Biochemist: The target is a cyclic nucleotide-binding domain-containing protein from Chloroflexota, possibly just one domain of it. The binder is an 82-residue minibinder.

Target sequence: MINIEKTIGFLQKVPLFQGLKKRQLELLAKRFVEREYASGQEIVTQGQGGEGFFIIISGKAEALRQRSDGTHVVVNTFGPTDFFGELALLDDGLRTATVAAAEQTRCLVLTRWDFLGELQQDVDMSIAILQELAKRFRFALDTL

Starting binder: DSWEKLKEIYEEFADDFEEKLKRSDDDDKMDEAYREFDEMKKEYKKILKKYDEDGGPDEEELQEFAIEFIKEMIKLLRALMD

Computed backbone of the complex, before any changes:
Amino acid sequence: MINIEKTIGFLQKVPLFQGLKKRQLELLAKRFVEREYASGQEIVTQGQGGEGFFIIISGKAEALRQRSDGTHVVVNTFGPTDFFGELALLDDGLRTATVAAAEQTRCLVLTRWDFLGELQQDVDMSIAILQELAKRFRFALDTL
Amino acid sequence: DSWEKLKEIYEEFADDFEEKLKRSDDDDKMDEAYREFDEMKKEYKKILKKYDEDGGPDEEELQEFAIEFIKEMIKLLRALMD
């Protein structure tokens, strides 16, 4: 099991969590569980509901999008310290891409249910999340 | 205090979004985003009026408002980004 301090270190690099204090990151870090995936195994599947946010501890994963002609295109690659699914913590929509392990891959996983549970106990954490989302929204509006 | 911070975030967000709406052409994305935003504004006005009468939100009311605000912002971001 990866230790709490190392997990906090990963979380500090996640943009969604930039405004969180170390104590809040510690509370979130305690909710992560470690999962392992074999080469070729799908970690999340396009068109299915997703329940979490993933941080790569070791290995490599690829985001694949199925095109209308049935072929797959790699749209992103993830290695150690990379993450995916951060907005899945707050959104119950379907996954828009499959993420599959390209080799033996270990992840830390936080479920949406556990994350929302932490928000319900800490309004300051919710405020920090809102401030980060507002920055993203302003950036999105400027690019339109 | 937490309520004042939430109000500031909401009002800045609302001002930015309304300004964008004034400048946009007809767009299906903007129409959906406007409907979600309009619902959020209605709820905010009810909450604001209640607190003017009741001396402010309790902690559970703040938590509920903050989480619902997060959920609505994500819906709006998806409407703009998709």

Where do they meet?

Structural biologist: The binder's first and third helices lie against a mostly helical site. It includes the target's hydrophobic L90, L130, L133, F137 and L141, along with charged D91 and R138. All structures and binding outcomes here are computed, and none is measured.

Biochemist: The mutated positions are all the binder's, and each mutant is compared with the working design, the best so far. Take K to F at position 20 with K to L at position 71. In helix 1, K20 touches the target's L141 and L144 and hydrogen-bonds to the L141 backbone. In helix 3, K71 sits near the target's R112. How does this mutant bind?

Structural biologist: More tightly, by prediction, so it becomes the working design. F20 gives up the hydrogen bond but keeps both leucines, and L71 grazes the target's L90 and R112. A greasier partner for the leucines could help, as could removing a charge repulsion.

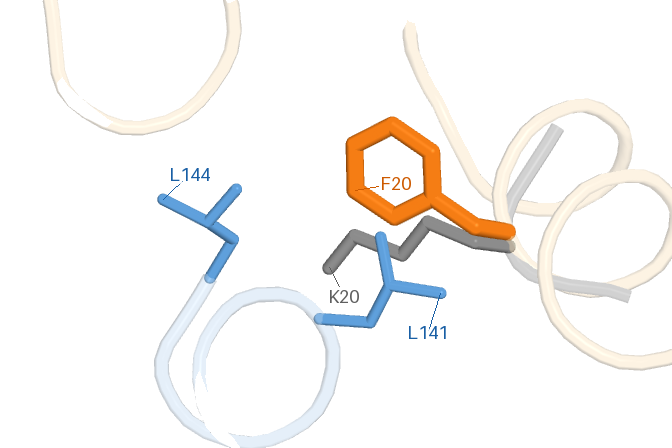
K to F at position 20 beside the target's L141 and L144, with the old side chain gray, the new one orange and target residues blue. In every panel, a dashed line is a polar contact in that particular model; the description keeps to bonds found in a majority of the models.

Biochemist: Now Q to W at position 63 and I to Y at position 67, in helix 3. Q63 touches the target's Q120 and V123, bonding to the Q120 backbone, while I67 meets L119 and Q120. True or false: binding changes very little.

Structural biologist: False; predicted binding deteriorates sharply. W63 bonds to the target's L119 backbone instead and loses V123, while Y67 shifts to L116. The two rings may be too bulky together.

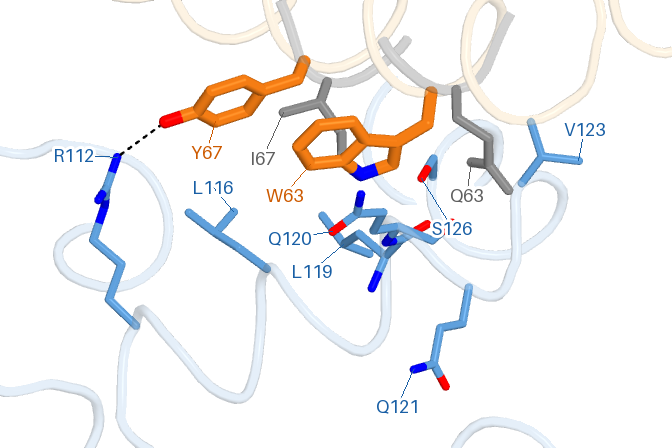
Q to W at position 63 and I to Y at position 67, near the target's L116, L119 and Q120.

Biochemist: Q to N at position 63, alone, shortens that same amide beside the target's Q120 and V123. The effect?

Structural biologist: Positive, in the prediction, and N63 joins the working design. It keeps V123 and hydrogen-bonds to the target's S126 and the backbones of L119 and Q120. The shorter side chain probably places its amide better among these partners.

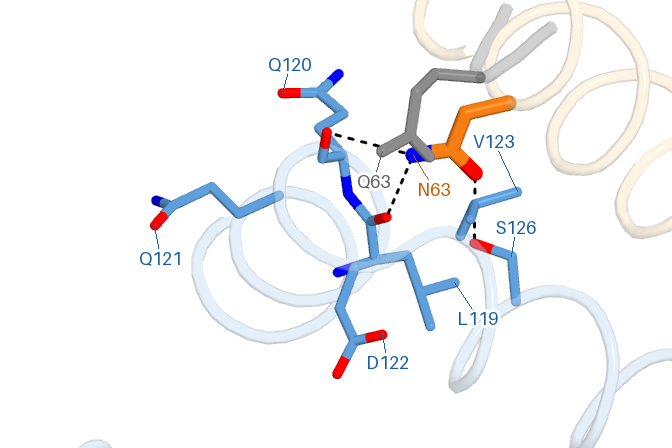
Q to N at position 63, with the target's L119, Q120, V123 and S126.

Biochemist: Consider E to Y at position 12, F to K at position 69 and I to W at position 70. E12 forms a salt bridge with the target's R138, F69 touches L130, and I70 nestles among L90, S126, I129, L130 and L133. Does this mutant hold on more tightly?

Structural biologist: Seemingly not; its predicted grip loosens greatly. The complex cannot be placed with confidence, so I can't describe new contacts. A charge or an oversized ring in this hydrophobic patch is a plausible cause.

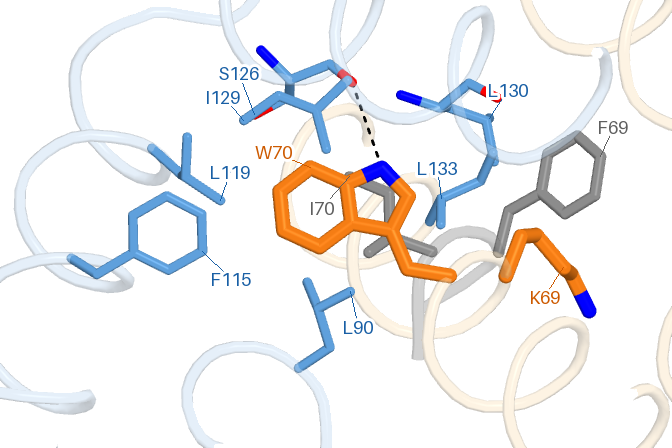
I to W at position 70 and F to K at position 69, near the target's L90, L130 and L133.

Biochemist: Try D to Y at position 16, M to V at position 73 and I to L at position 74. D16 pairs with the target's R138, M73 touches L133, A134 and F137, and I74 touches L90, D91 and L133. Has binding improved?

Structural biologist: No, predicted binding has declined. Y16 lies against the target's R138 and L141 and bonds to D142, but both salt bridges to R138 disappear. V73 hardly reaches the target, and L74 keeps only L90. Thinner packing may contribute.

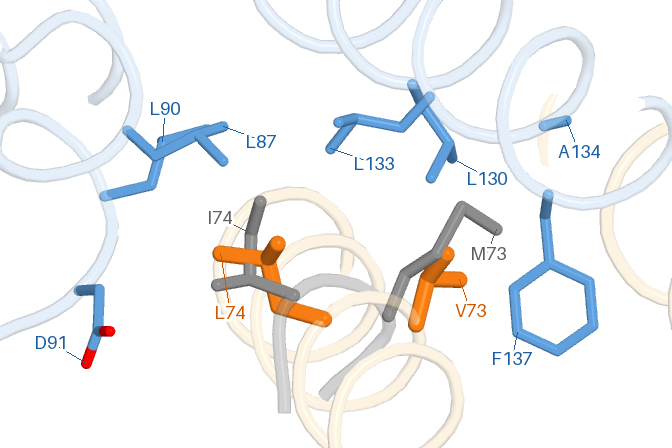
I to L at position 74 and M to V at position 73, near the target's L90, L133 and F137.

Biochemist: D to K at position 16 reverses the charge facing the target's R138. How does that compare with the working design?

Structural biologist: It is predicted to bind about the same, so D16 stays. K16 touches the target's L141 and pairs with D142, apparently trading one salt bridge for another.

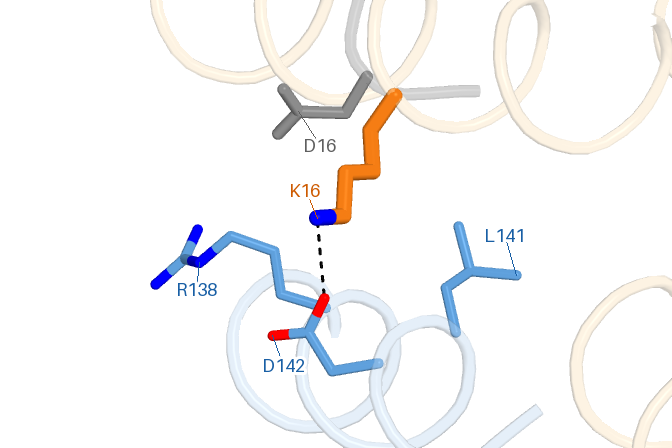
D to K at position 16, with the target's R138, L141 and D142.

Biochemist: Next come E to L at position 59, I to F at position 70 and R to T at position 78. E59 touches the target's V123, I70 fills the patch around L90 and L130, and R78 pairs with D91. True or false: binding hardly changes.

Structural biologist: True, as modelled, and none is kept. L59 still meets the target's V123, and T78 has no lasting contact. F70 keeps L130 and L133 but turns toward A134 and F137. Either these changes are tolerated or their effects cancel.

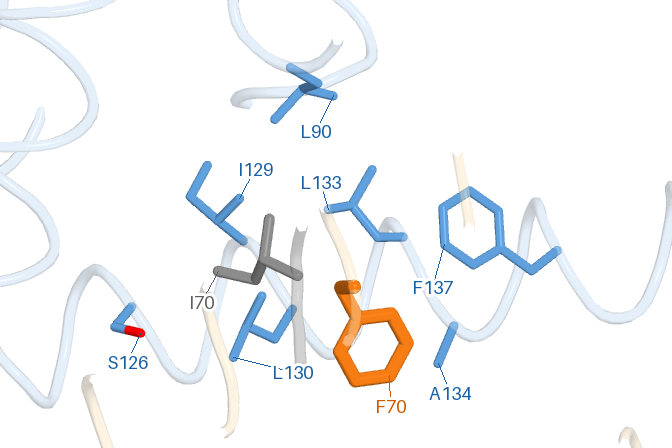
I to F at position 70, among the target's L90, L130, L133 and F137.

Biochemist: What about F to W at position 17 with A to M at position 66? F17 rests on the target's F137, and A66 just brushes S126 and L130. In a word?

Structural biologist: Negative, by prediction. W17 keeps the target's F137, and M66 reaches V123, S126, I127 and L130. The added contact brings no net gain, perhaps because either larger side chain crowds the interface.

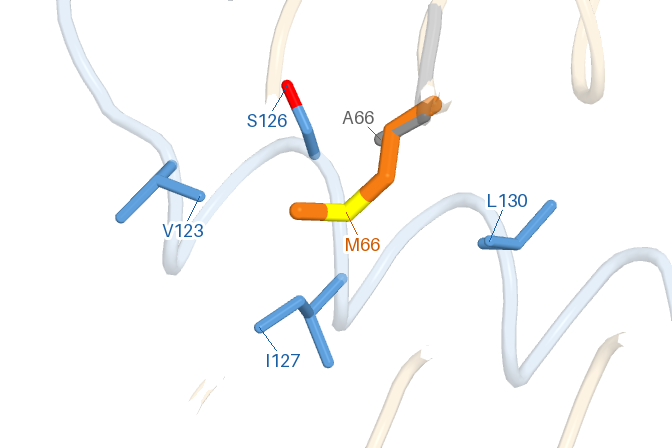
A to M at position 66, with the target's V123, S126, I127 and L130.

Biochemist: Take F to Y at position 13, N to Y at position 63 and M to F at position 73. F13 and M73 both touch the target's F137, and N63 bonds to L119, Q120 and S126. Is the hold tighter?

Structural biologist: Seemingly not; the modelled grip loosens. Y13 and F73 keep their partners, while Y63 lies along the target's Q120 to V123 without the hydrogen bonds. I suspect that loss, though it isn't isolated.

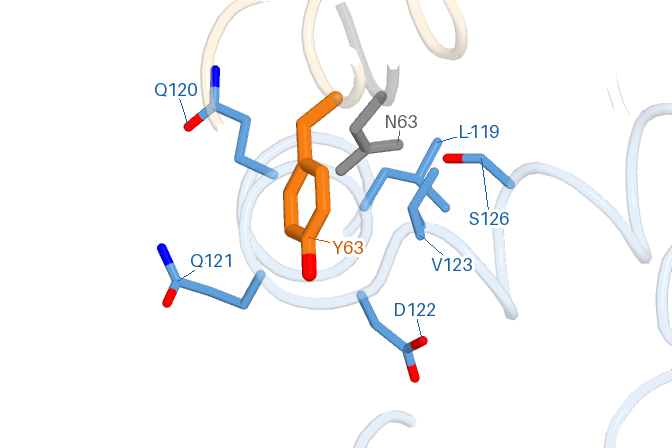
N to Y at position 63, beside the target's L119 to V123 and S126.

Biochemist: Now N to R at position 63, F to G at position 69 and I to V at position 74. N63 has those hydrogen bonds, F69 covers the target's L130, and I74 meets L90, D91 and L133. Is binding better?

Structural biologist: No, predicted binding has declined steeply. R63 loses the bonds, G69 scarcely meets the target's L130, and V74 loses L133. Glycine may also destabilize the helix.

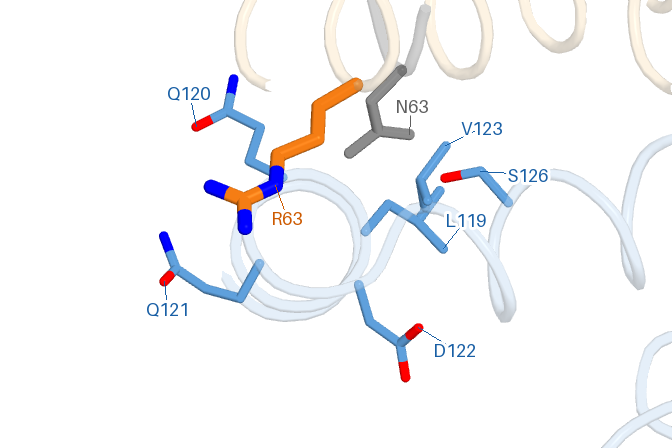
N to R at position 63, near the target's Q120, Q121 and V123.

Biochemist: M to L at position 73 changes the residue against the target's L133, A134 and F137. Describe its binding.

Structural biologist: It is expected to bind much like the working design, which keeps M73. L73 touches the same residues, so leucine seems an adequate hydrophobic substitute.

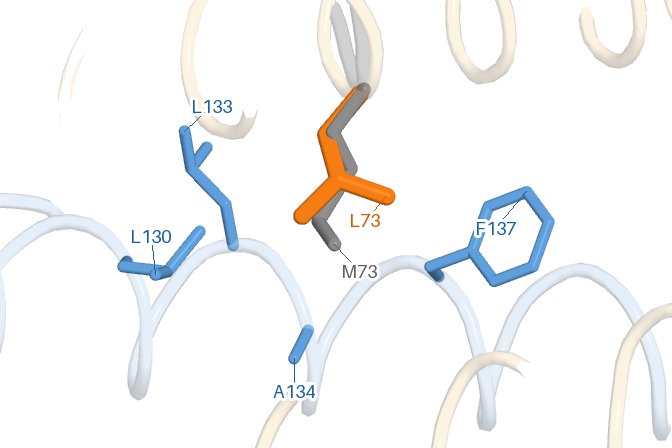
M to L at position 73, with the target's L133, A134 and F137.

Biochemist: Consider F to V at position 17, which faces the target's F137, and I to W at position 74, which faces L90, D91 and L133. True or false: little changes.

Structural biologist: True of predicted binding, so neither is adopted. V17 still reaches the target's F137. W74 exchanges L133 for L87 and hydrogen-bonds to D91, suggesting there is room for a ring here.

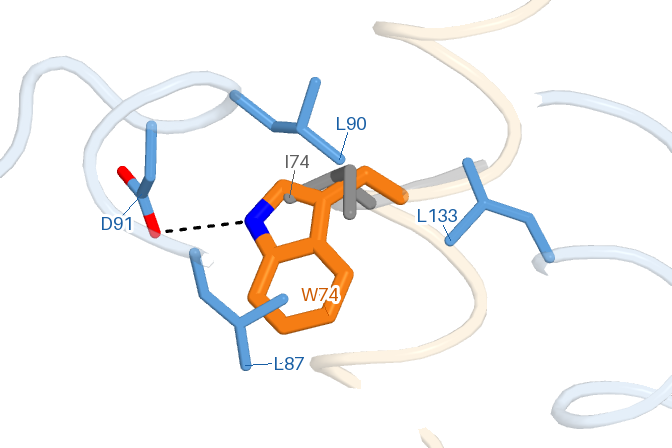
I to W at position 74, with the target's L87, L90, D91 and L133.

Biochemist: E to R at position 32 lies in helix 2, where E32 has no persistent target contact. The effect?

Structural biologist: Neutral, as computed, and E32 stays. R32 makes no lasting contact either, presumably being too far away.

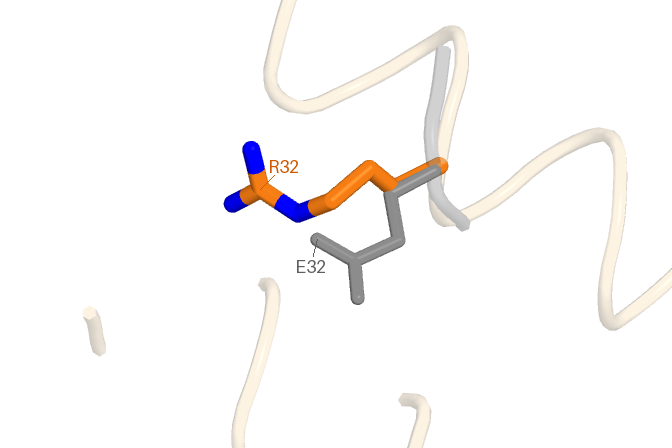
E to R at position 32, with no target residue close enough to draw.

Biochemist: L to V at position 80 shortens a residue touching the target's F137, L141 and L144. Does it hold more tightly?

Structural biologist: Seemingly not; its predicted grip stays similar, and L80 remains. V80 loses those contacts, but the binder's D16 and E19 now touch the target's L141, which may compensate.

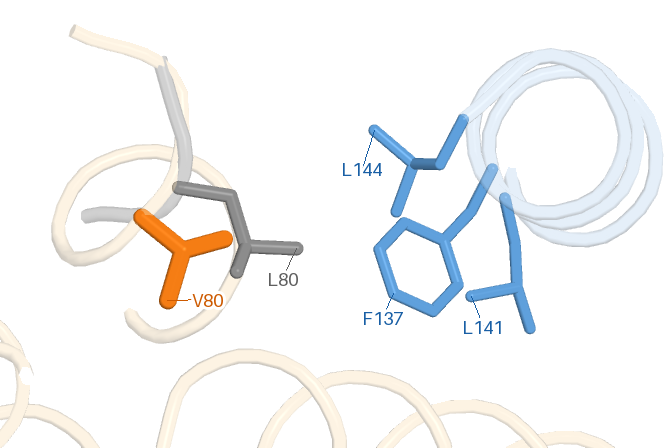
L to V at position 80, near the target's F137, L141 and L144.

Biochemist: Try E to D at position 12 with I to V at position 74. E12 pairs with the target's R138, and I74 meets L90, D91 and L133. Any improvement?

Structural biologist: No, predicted binding is on a par, so neither is kept. D12 loses the salt bridge, which seems dispensable, and V74 retains its partners. That points to positions 63 or 69 for the earlier decline involving V74.

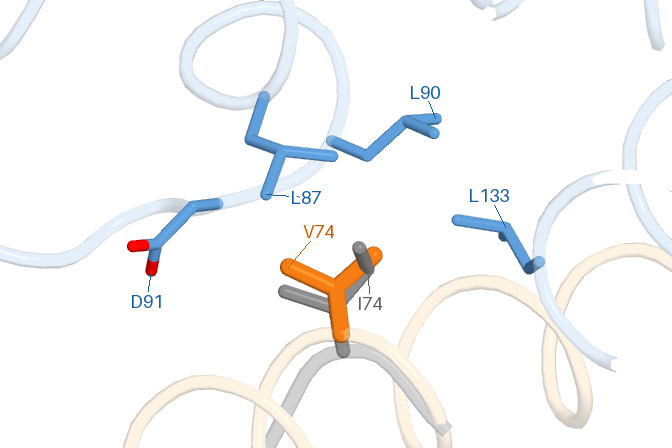
I to V at position 74, with the target's L90, D91 and L133.

Biochemist: F to H at position 17 puts a more polar ring where F17 meets the target's F137. How does it bind?

Structural biologist: About as well as the working design, by prediction, so F17 stays. H17 only skims the target's F137, suggesting this contact contributes little.

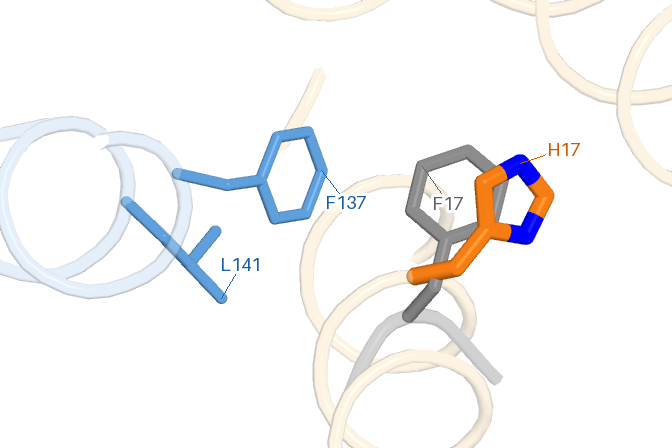
F to H at position 17, near the target's F137 and L141.

Biochemist: Take S to R at position 2, A to T at position 66 and L to R at position 77. S2 hydrogen-bonds to the target's D124, A66 brushes S126 and L130, and L77 touches F137. True or false: binding barely moves.

Structural biologist: False; predicted binding improves, and all three enter the working design. R2 forms a salt bridge with the target's D124 and touches V123 and I127. T66 settles against S126, I127 and L130, and R77 keeps F137. The charge pair could help, or threonine may fill space without methionine's bulk, but I can't divide the credit.

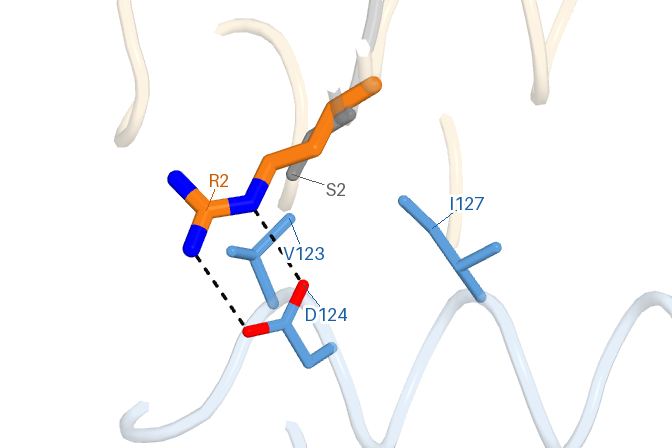
S to R at position 2, with the target's V123, D124 and I127.

Biochemist: Now E to T at position 12, N to K at position 63 and I to M at position 70. E12 pairs with the target's R138, N63 bonds to L119, Q120 and S126, and I70 occupies the patch around L90 and L130. In a word?

Structural biologist: Negative, in the prediction. T12 loses contact, while M70 keeps its neighbors and adds the target's L119. K63 retains only the hydrogen bond to Q120, again casting suspicion on the loss of asparagine.

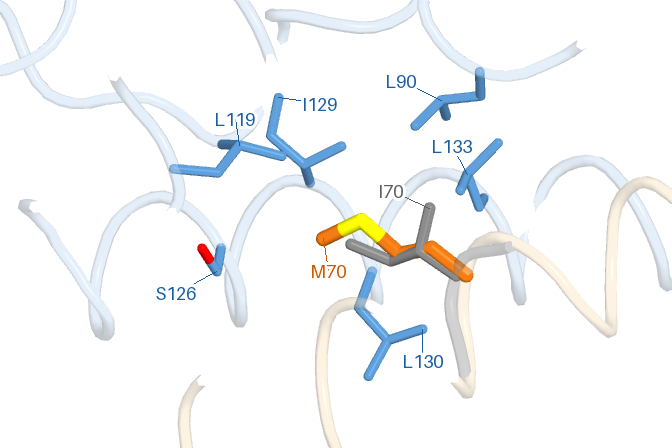
I to M at position 70, among the target's L90, L119, I129, L130 and L133.

Biochemist: Which design is best overall?

Structural biologist: The one carrying R2, F20, N63, T66, L71 and R77. It is predicted to bind far better than the start, with a confidently modelled interface.

Final binder: DRWEKLKEIYEEFADDFEEFLKRSDDDDKMDEAYREFDEMKKEYKKILKKYDEDGGPDEEELNEFTIEFILEMIKLRRALMD

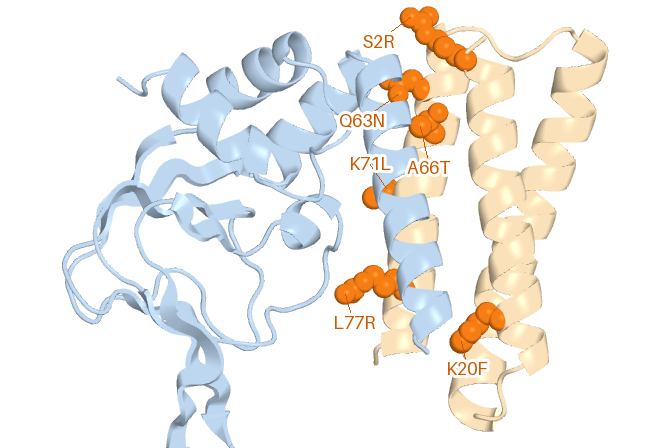
The whole final complex, with the target pale blue, the binder pale orange and side chains that differ from the start as orange spheres.

Biochemist: So what does this target want?

Structural biologist: The predictions favor asparagine at binder position 63, bonding to the target's S126 and nearby backbone. It is the only gain traced to one mutation. They also favor hydrophobic side chains at 69, 70, 73 and 74, covering the target's L90, L130, L133 and F137, with some freedom of shape at the last three.

As groups, they favor phenylalanine at 20 against the target's leucines with an uncharged residue at 71, and arginine at 2 facing D124 with threonine at 66 and arginine at 77. Positions 12, 16, 17, 32 and 80 look more forgiving.

They argue against aromatic or long basic residues at 63, lysine or glycine at 69, and possibly large additions at 66 or 67, tryptophan at 70 or valine at 73. Each of those appears only alongside other mutations, so the warnings are inferences.